# Reading a Binder Interface Swap by Swap: A Minibinder for Immunity Protein 50

The target is Immunity protein 50 of a polymorphic toxin system from Streptomyces; the sequence here may be one domain of it. Immunity proteins protect a cell from its own or its siblings' toxins.

Target sequence: MELINLSDEEQGVVVRILRGGKFGEQPEYDFLEAEIIVSSHFAQGRLDLSISGYDLEVWRALLVSLSSGRSVTWLESGRSPRLIVNPEGDSGCAEISVYDAPVSQIEVTVPVSIDANWISRHRSKLDAIEREFPLI

The site combines helix residues Gly53 to Asp55 and Glu57, strand residues such as Asp30, Phe31, Ser50 and Arg82, and loops around Phe23 to Glu28 and Leu75 to Arg79. Ile136, near the chain's end, adds a greasy patch. Acids, arginines and aromatic rings therefore sit close together.

The binder is a 78-residue minibinder that meets this site mainly through four strands, helped by a loop and a helix.

Starting design: QVHVHSKKDGDLRRFNVEFHVEEDGEDLRLTFFINVKDGEIEVTPHFPGVTEEEIERYSDLIEELEELAIEIVEEALQ

Predicted complex (target, then binder):
């Protein structure tokens, strides 16, 4: 189930929820196991990540910042891959960077075409994830 | 920095106590899931991206933060 899909016909970055994790039999999850995938015609990469309820709270707030044209960094603290989204004004493009720190310290930047509805689509994806995987 | 989420489910209180700390120039996320039922506290650590070597290296910090997480939970239950 996709939380983030910043892709065009050529390349992109996807964050996909794989499963919920919990300690007990209650309906809510404690965390989500996910993967971040960078794809292009010449290179592909995949990293595991763990997503907390706080991380989703932050992502929702960052979507607001993105709607005003600001560059954002998600997962910027901790030992998680960082996602950097830089909208390039009214150009219909964004730069998406994935930084794998501290493990490989490799940063991959992928330009993607975006449309006018990309933020509303990602708000809807987040809503769907929260319905499928309720967190505490 | 610390972020706390909690939920009550009948007799069970569940807490997610998430510490964001910088140590040796590195950012660490050290999370403790804490369940409280009938006055009994159960702590499950969750340290995404932290290696076993780092867990040993930072064992004193981790013990300190676990104690702090329990104190936070106990204050919230008053």
């Amino acid at each position: 189930m996709e939380l983030i899909n910043l892709s065009d016909e050529e390349q992109g970055v996807v964050v996909r929820i794989l499963r919920g994790g919990k300690f007990g039999e209650q309906p809510e999850y404690d965390f989500l196991e996910a993967e971040i995938i960078v794809s292009s015609h010449f290179a592909q990469g995949r990293l595991d990540l763990s997503i907390s309820g706080y991380d989703l709270e932050v992502w929702r707030a960052l979507l607001v910042s993105l709607s005003s044209g600001r560059s954002v960094t998600w997962l910027e603290s901790g030992r998680s891959p960082r996602l950097i989204v830089n909208p390039e004004g009214d150009s219909g493009c964004a730069e998406i960077s994935v930084y794998d720190a501290p493990v490989s310290q490799i940063e991959v930047t992928v330009p993607v075409s975006i449309d006018a509805n990309w933020i509303s689509r990602h708000r809807s994806k987040l809503d769907a994830i929260e319905r499928e995987f309720p967190l505490i | 920095q610390v972020h706390v989420h909690s939920k009550k489910d009948g007799d069970l209180r569940r807490f997610n106590v998430e510490f964001h700390v910088e140590e040796d120039g590195e950012d660490l996320r050290l999370t403790f899931f804490i369940n409280v039922k009938d006055g009994e506290i159960e702590v499950t650590p969750h340290f995404p991206g932290v290696t076993e070597e780092e867990i040993e290296r930072y064992s004193d910090l981790i013990e300190e933060l676990e104690e702090l997480a329990i104190e936070i939970v106990e204050e919230a239950l008053q």

Every structure and every verdict below comes from computation; nothing here has been measured in a laboratory. Each round tests one or two swaps on the running best, the strongest predicted design so far.

## 1. Arg14Lys with Phe15Glu

What happens on strand 2 if Arg14 becomes lysine, keeping its positive charge, while its neighbor Phe15 becomes an acid?

Result: The pair is expected to be a weaker binder, so the starting design remains the running best. In that design, Arg14 lies against the target's Gln26 and Ile136 and forms salt bridges with Glu28 and Asp30, while Phe15 only grazes Ile136. The altered design has no dependable predicted pose, so its contacts cannot explain the result or divide the blame.

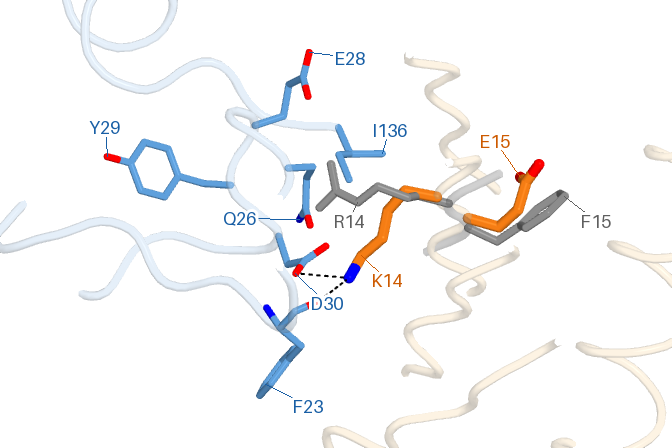
Arg14Lys and Phe15Glu in close-up, old side chains gray and new ones orange, with target residues including Gln26, Glu28, Asp30 and Ile136 in blue. These views use one predicted model apiece and draw its polar contacts as dashes; the text counts only contacts that most of the models share.

## 2. Phe33Lys

Can strand 3 exchange the aromatic ring of Phe33 for a long, charged lysine?

Result: This swap is predicted to be harmful and is not kept. Phe33 rests against the target's Phe23, Asp30 and Phe31. Lysine gives up the aromatic ring that suits the two phenylalanines, which may be the cause, but the new complex is not modelled reliably enough to show what replaces those contacts.

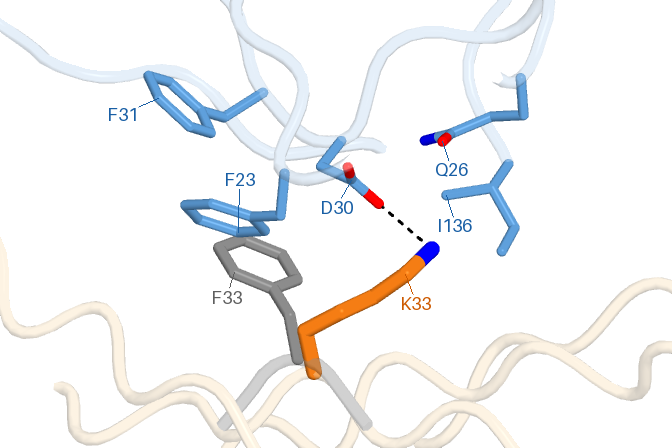
Close-up of Phe33Lys with target residues including Phe23, Asp30 and Phe31.

## 3. Glu18Thr with Leu28Tyr

Two strands change together: Glu18 on strand 2 becomes the smaller, uncharged threonine, and Leu28 on strand 3 becomes tyrosine. How does the pair fare?

Result: The predicted effect is negative, and the running best stands. Glu18 hydrogen-bonds to the target's Ser52 and touches Tyr54, though it also sits near the like-charged Asp55. Leu28 lies against Arg79. With no trustworthy pose for the new version, neither swap can be singled out.

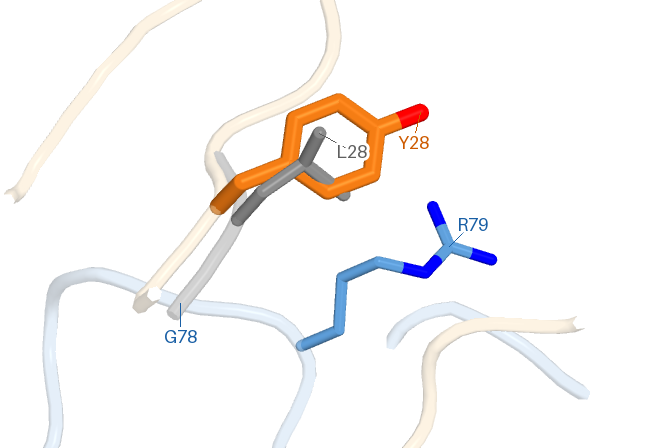
Close-up of Leu28Tyr beside target residues Gly78 and Arg79.

## 4. Asp9His

On strand 1, Asp9 gives way to histidine, an aromatic side chain without the acid's negative charge. Does the site notice?

Result: It does, strongly: the design is expected to be a much stronger binder and becomes the running best. Asp9 sits near the target's Glu28, acid facing acid. His9 instead hydrogen-bonds to Glu28 and lies against Pro27. Relief from that repulsion probably matters, and it comes despite losses: Lys7 and Arg14 both give up salt bridges with Glu28, and Phe33 no longer touches Phe31. Arg14 gains a hydrogen bond to Gln26, and His46 now reaches Phe23.

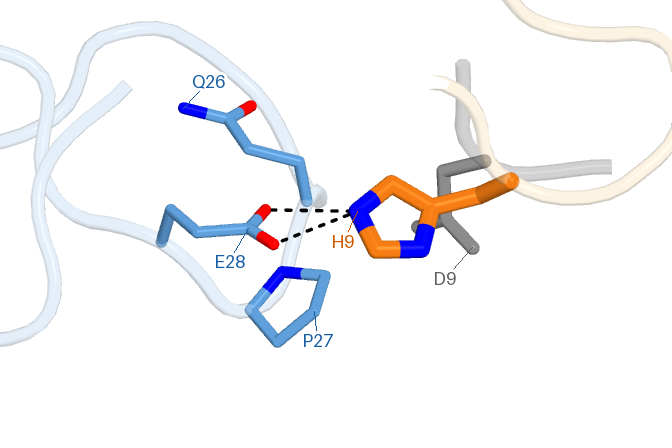
Close-up of Asp9His with target residues Gln26, Pro27 and Glu28.

## 5. Asp27Asn

Asparagine has nearly the shape of aspartate but no charge. What does that cost at position 27 on strand 3?

Result: Little or nothing; the swap is predicted to be harmless, and the running best is unchanged. Asp27 forms a salt bridge with the target's Arg82, which Asn27 loses. Contact with Ser77 remains, as does the hydrogen bond from the binder's backbone to Arg79, and Asn27 also touches Gly78. The salt bridge appears to contribute little overall.

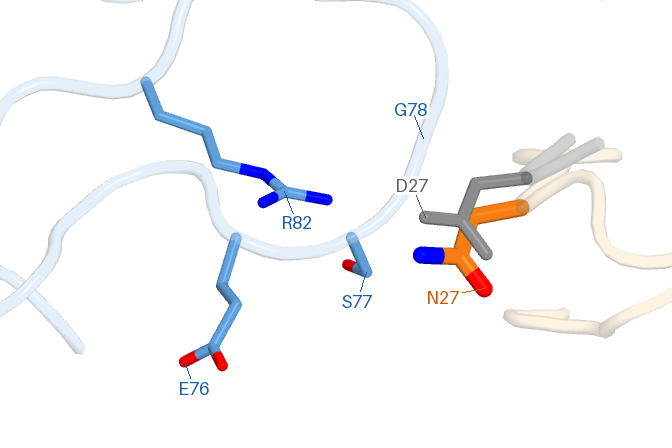
Close-up of Asp27Asn with target residues Glu76, Ser77, Gly78 and Arg82.

## 6. His5Arg

Strand 1 now trades His5 for arginine, which is longer and reliably positive. Is that a better match for the site?

Result: Yes, by the prediction: this is expected to be a stronger binder and is carried forward. His5 hydrogen-bonds to the target's Glu57 and to the backbone of Ile136. Arg5 keeps the backbone bond, turns the Glu57 contact into a salt bridge and adds contact with Tyr54. Opposite charges plausibly account for the gain, even though His3 loses its hydrogen bond to Tyr54.

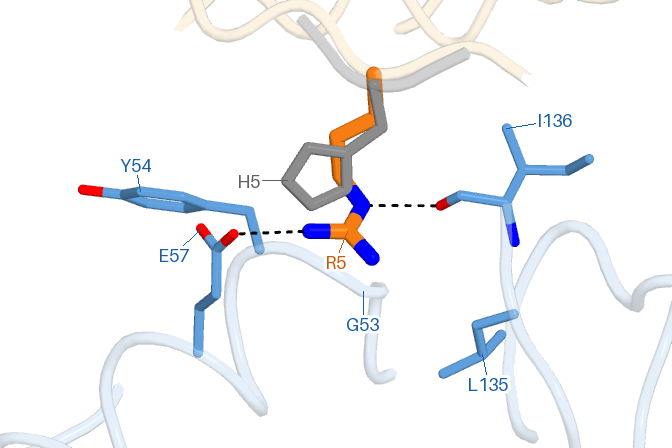
Close-up of His5Arg with target residues including Gly53, Tyr54, Glu57 and Ile136.

## 7. Glu18Ala

Glu18 on strand 2 is cut back to alanine, which removes both its charge and its polar end. What follows?

Result: The swap is predicted to be severely harmful and is dropped. Glu18 hydrogen-bonds to the target's Ser52 while sitting near Asp55. Alanine escapes the like charge but makes no lasting contact with the target, and nearby His20 loses its contact with Tyr54. The lost hydrogen bond seems to outweigh the eased repulsion.

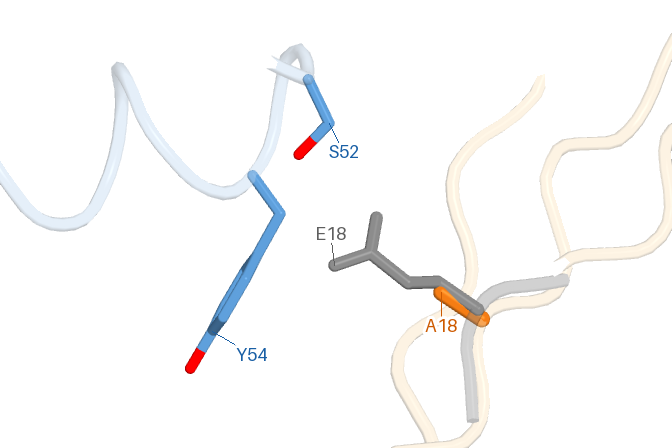
Close-up of Glu18Ala with target residues Ser52 and Tyr54.

## 8. Glu18Thr

Threonine is small but, unlike alanine, polar. Can it serve at position 18 by itself?

Result: The predicted effect is again strongly negative, so Glu18 stays. Thr18 finds no lasting target contact, and the hydrogen bond to Ser52 disappears. His20 also lets go of Tyr54, and the backbone of Asp27 loses its bond to Arg79. A polar group alone is evidently not enough here; threonine may simply be too short.

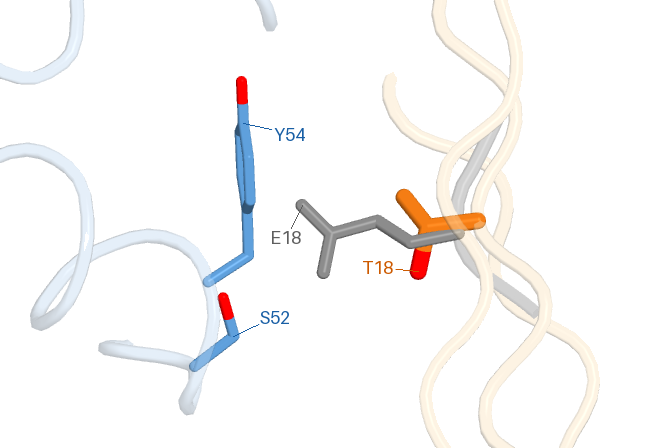
Close-up of Glu18Thr with target residues Ser52 and Tyr54.

## 9. Arg5Glu with Glu26Ala

Here Arg5 on strand 1 has its charge reversed, while Glu26 on strand 3 is trimmed to alanine. How much does the pair matter?

Result: A great deal; the design is expected to be a far weaker binder and is set aside. Arg5 forms a salt bridge with the target's Glu57, whereas Glu5 faces that acid with a like charge and keeps only its contact with Ile136. Glu26 loses a salt bridge with Arg79, leaving Ala26 with a marginal touch. Both changes remove favorable charge pairs, but this round cannot apportion the damage.

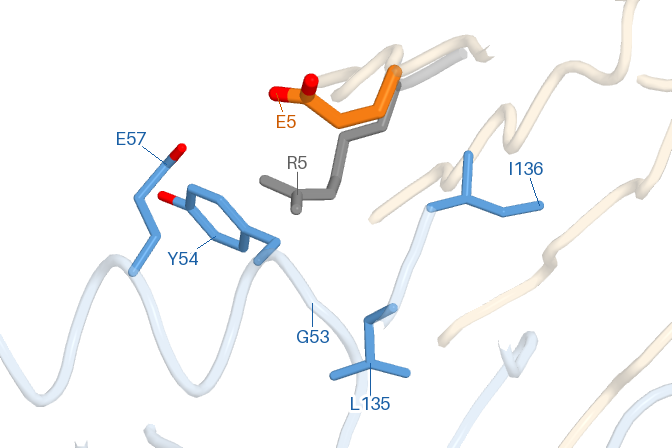
Close-up of Arg5Glu with target residues including Gly53, Tyr54, Glu57 and Ile136.

## 10. Arg5Asp

What does an acid at position 5 do when nothing else changes?

Result: Arg5Asp is predicted to be harmful, and Arg5 is retained. Asp5 still touches the target's Ile136, but the salt bridge with Glu57 becomes a meeting of like charges. The hydrogen bond to Ile136's backbone and the contacts with Gly53 and Tyr54 also go. Repulsion from Glu57 is the likely reason.

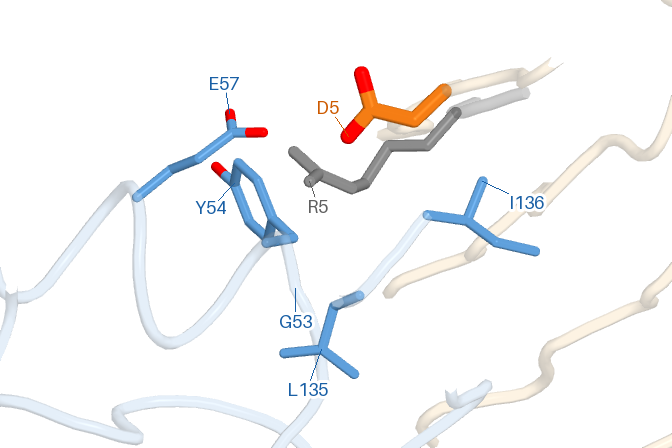
Close-up of Arg5Asp with target residues including Gly53, Tyr54, Glu57 and Ile136.

## 11. His9Asn with Asp27Asn

Two asparagines go in together, one replacing His9 on strand 1 and the other Asp27 on strand 3. Does the interface tolerate them?

Result: The pair is predicted to be neutral, and the running best does not change. Asn9 preserves both the contact with the target's Pro27 and the hydrogen bond to Glu28. Asn27 gives up the salt bridge with Arg82 but keeps its contact with Gly78 and the backbone's bond to Arg79. An uncharged polar side chain seems sufficient at both positions.

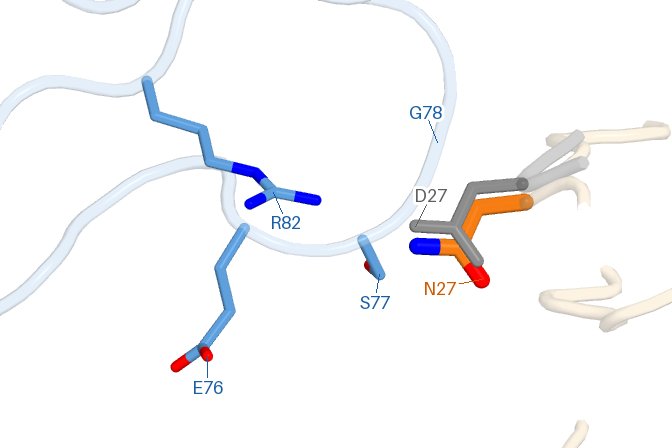
Close-up of Asp27Asn with target residues Glu76, Ser77, Gly78 and Arg82.

## 12. Glu18Tyr

Position 18 now receives a large aromatic residue. Can tyrosine's bulk stand in for glutamate?

Result: Not according to the model, which expects a weaker binder; Glu18 remains. Tyr18 lies against the target's Ser52 and Tyr54, and Asn16 gains a hydrogen bond to Asp30. What is missing is Glu18's hydrogen bond to Ser52, and the added contact apparently does not make up for it.

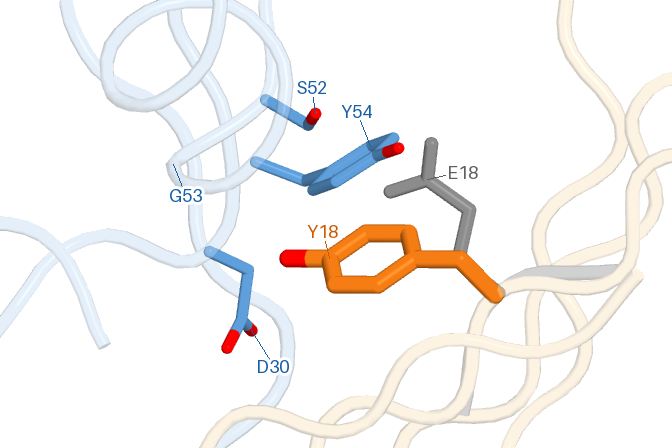
Close-up of Glu18Tyr with target residues Asp30, Ser52, Gly53 and Tyr54.

## 13. Arg14Gln

Glutamine keeps Arg14 polar but removes its charge. Is polarity enough at this strand 2 position?

Result: The swap is predicted to be very harmful, and the running best holds. Gln14 retains the hydrogen bond to the target's Gln26 and the contacts with Gln26 and Ile136. It loses the salt bridge with Asp30, and His46 loses its contact with Phe23. With so much else preserved, the missing positive charge is the leading suspect.

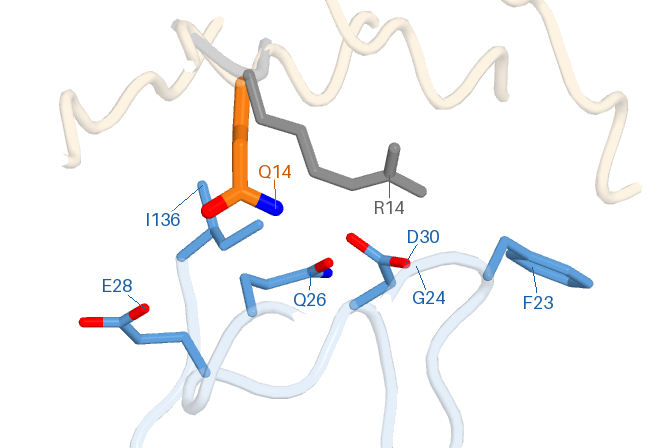
Close-up of Arg14Gln with target residues including Gln26, Glu28, Asp30 and Ile136.

## 14. His9Lys with Thr44Val

His9 on strand 1 becomes a positively charged lysine, and Thr44 on strand 4 becomes the greasier valine. What is the combined effect?

Result: It is strongly negative by prediction, and neither swap is kept. His9 touches the target's Pro27 and hydrogen-bonds to Glu28; Lys9 makes only a marginal contact with Pro27. Val44 still rests against Phe23, as Thr44 does. The visible loss is at position 9, but the swaps are not tested separately.

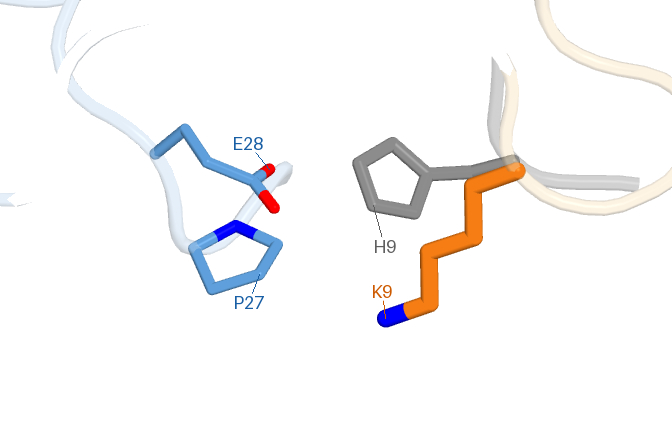
Close-up of His9Lys with target residues Pro27 and Glu28.

## 15. Arg5Phe

Can an aromatic ring at position 5 replace arginine's charge with greasy contact?

Result: The design is expected to be a weaker binder, so Arg5 stays. Phe5 does touch the target's Tyr54, Glu57 and Ile136. It cannot, however, form the salt bridge with Glu57 or the hydrogen bond to Ile136's backbone. Losing that polar pairing probably costs more than the ring returns.

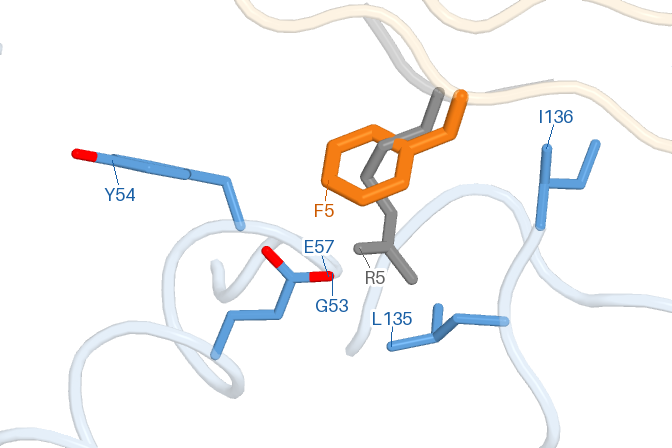
Close-up of Arg5Phe with target residues including Gly53, Tyr54, Glu57 and Ile136.

## 16. Val50Tyr

Val50 sits in a binder loop. What does a larger, aromatic tyrosine do there?

Result: The predicted effect is positive, and Tyr50 joins the running best. Val50 hardly reaches the target's Arg79, while Tyr50 lies firmly against it. His3 regains its hydrogen bond to Tyr54, Glu18 touches Tyr54 too, and Asp27's backbone bond moves from Arg79 to the backbone of Gly78. The larger side chain's contact with Arg79 is a reasonable explanation.

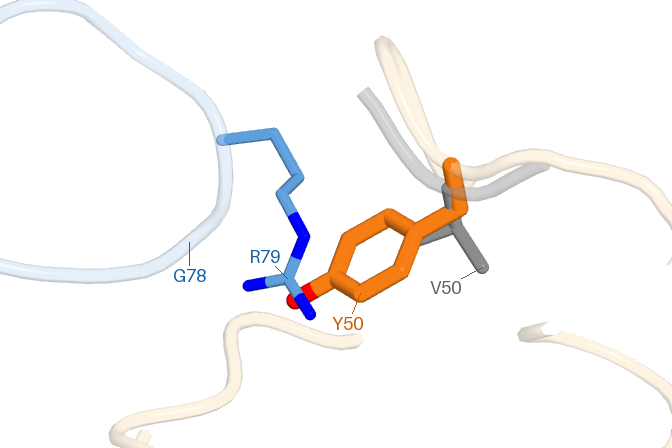
Close-up of Val50Tyr with target residues Gly78 and Arg79.

## 17. His46Phe

On strand 4, His46 is exchanged for phenylalanine, one ring for another. Does the polar part of histidine matter?

Result: Apparently not; the swap is predicted to be harmless, and His46 stays in the running best. Both residues lie against the target's Phe23 and Phe31. An aromatic ring may be all this spot requires.

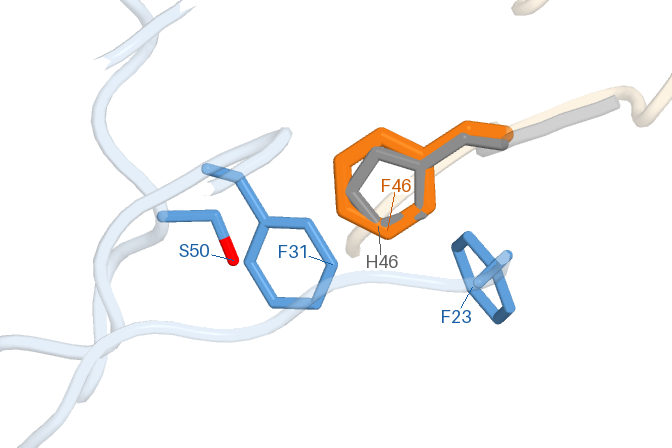
Close-up of His46Phe with target residues Phe23, Phe31 and Ser50.

## 18. Lys7Val with Asp27Asn

Lys7 on strand 1 becomes the uncharged, greasy valine, and asparagine replaces Asp27 on strand 3. Do they work together?

Result: The pair is predicted to be helpful, and both swaps enter the running best. Val7 keeps Lys7's contacts with the target's Glu28 and Ile136, and Asn27 keeps its contact with Ser77 and its backbone bond to Gly78. His20 and Arg29 now touch Ser77 as well. Asp27Asn alone is neutral in an earlier background, which points toward Lys7Val, but no round tests that swap by itself.

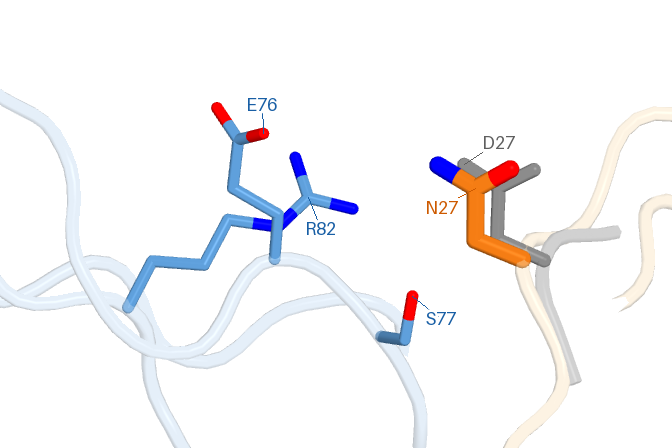
Close-up of Asp27Asn with target residues Glu76, Ser77 and Arg82.

## 19. His46Phe, on the new background

With Val7 and Asn27 in place, does His46Phe behave differently?

Result: No real change is predicted, and His46 is kept. Phenylalanine again lies against the target's Phe23 and Phe31, just as histidine does, so the two rings look interchangeable in this background too.

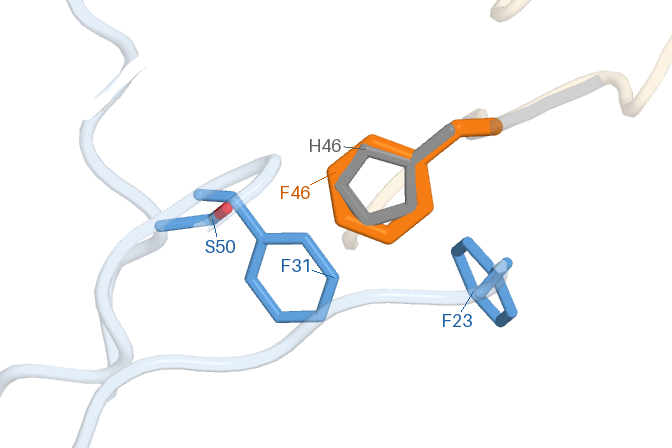
Close-up of His46Phe with target residues Phe23, Phe31 and Ser50.

## The best design overall

The overall best is the design from round 18. It carries His5Arg, Lys7Val, Asp9His, Asp27Asn and Val50Tyr, and is expected to be a far stronger binder than the starting design.

Final design: QVHVRSVKHGDLRRFNVEFHVEEDGENLRLTFFINVKDGEIEVTPHFPGYTEEEIERYSDLIEELEELAIEIVEEALQ

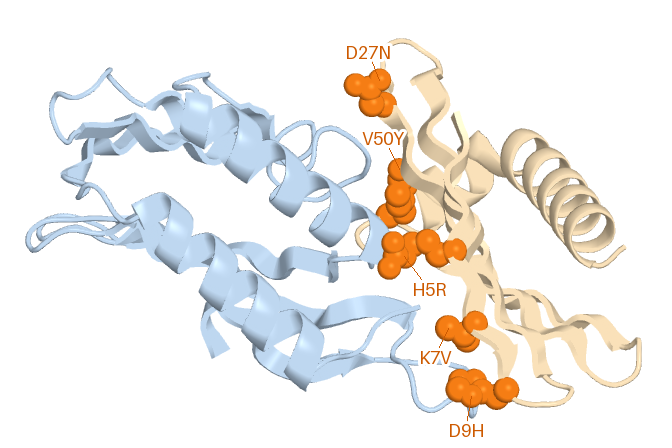
The whole final complex, with the target pale blue, the binder pale orange, and side chains that differ from the start shown as orange spheres.

## What this target wants from a binder

The predictions favor matching charge along the strands. Position 5 calls for arginine facing the target's Glu57: histidine is expected to be weaker, as are aspartate and phenylalanine, and glutamate fares badly alongside a second swap. Position 14 also favors arginine, near Asp30, since glutamine keeps the other contacts yet is predicted to be much worse. Lysine there remains unresolved because it is tried only with Phe15Glu.

Near Glu28, position 9 favors a neutral polar side chain. Histidine is strongly preferred to aspartate, and asparagine looks acceptable in a paired test. Lysine appears only in a harmful pair, so caution is wise. At position 7, valine is promising, though its benefit is not isolated.

Position 18 favors glutamate, which hydrogen-bonds to Ser52 even with Asp55 nearby. Alanine, threonine and tyrosine all lose that bond, and all are predicted to be harmful. A like charge nearby is therefore not sufficient reason to remove a residue that makes a useful bond.

Aromatic rings suit the Phe23 and Phe31 region: phenylalanine at position 33 is preferred to lysine, while histidine and phenylalanine serve equally at position 46. Tyrosine at position 50 is favored for its contact with Arg79. Position 27 tolerates either aspartate or asparagine.

The main things to avoid are acids facing Glu28 or Glu57, and swaps that gain surface contact by giving up a well-placed charge or hydrogen bond.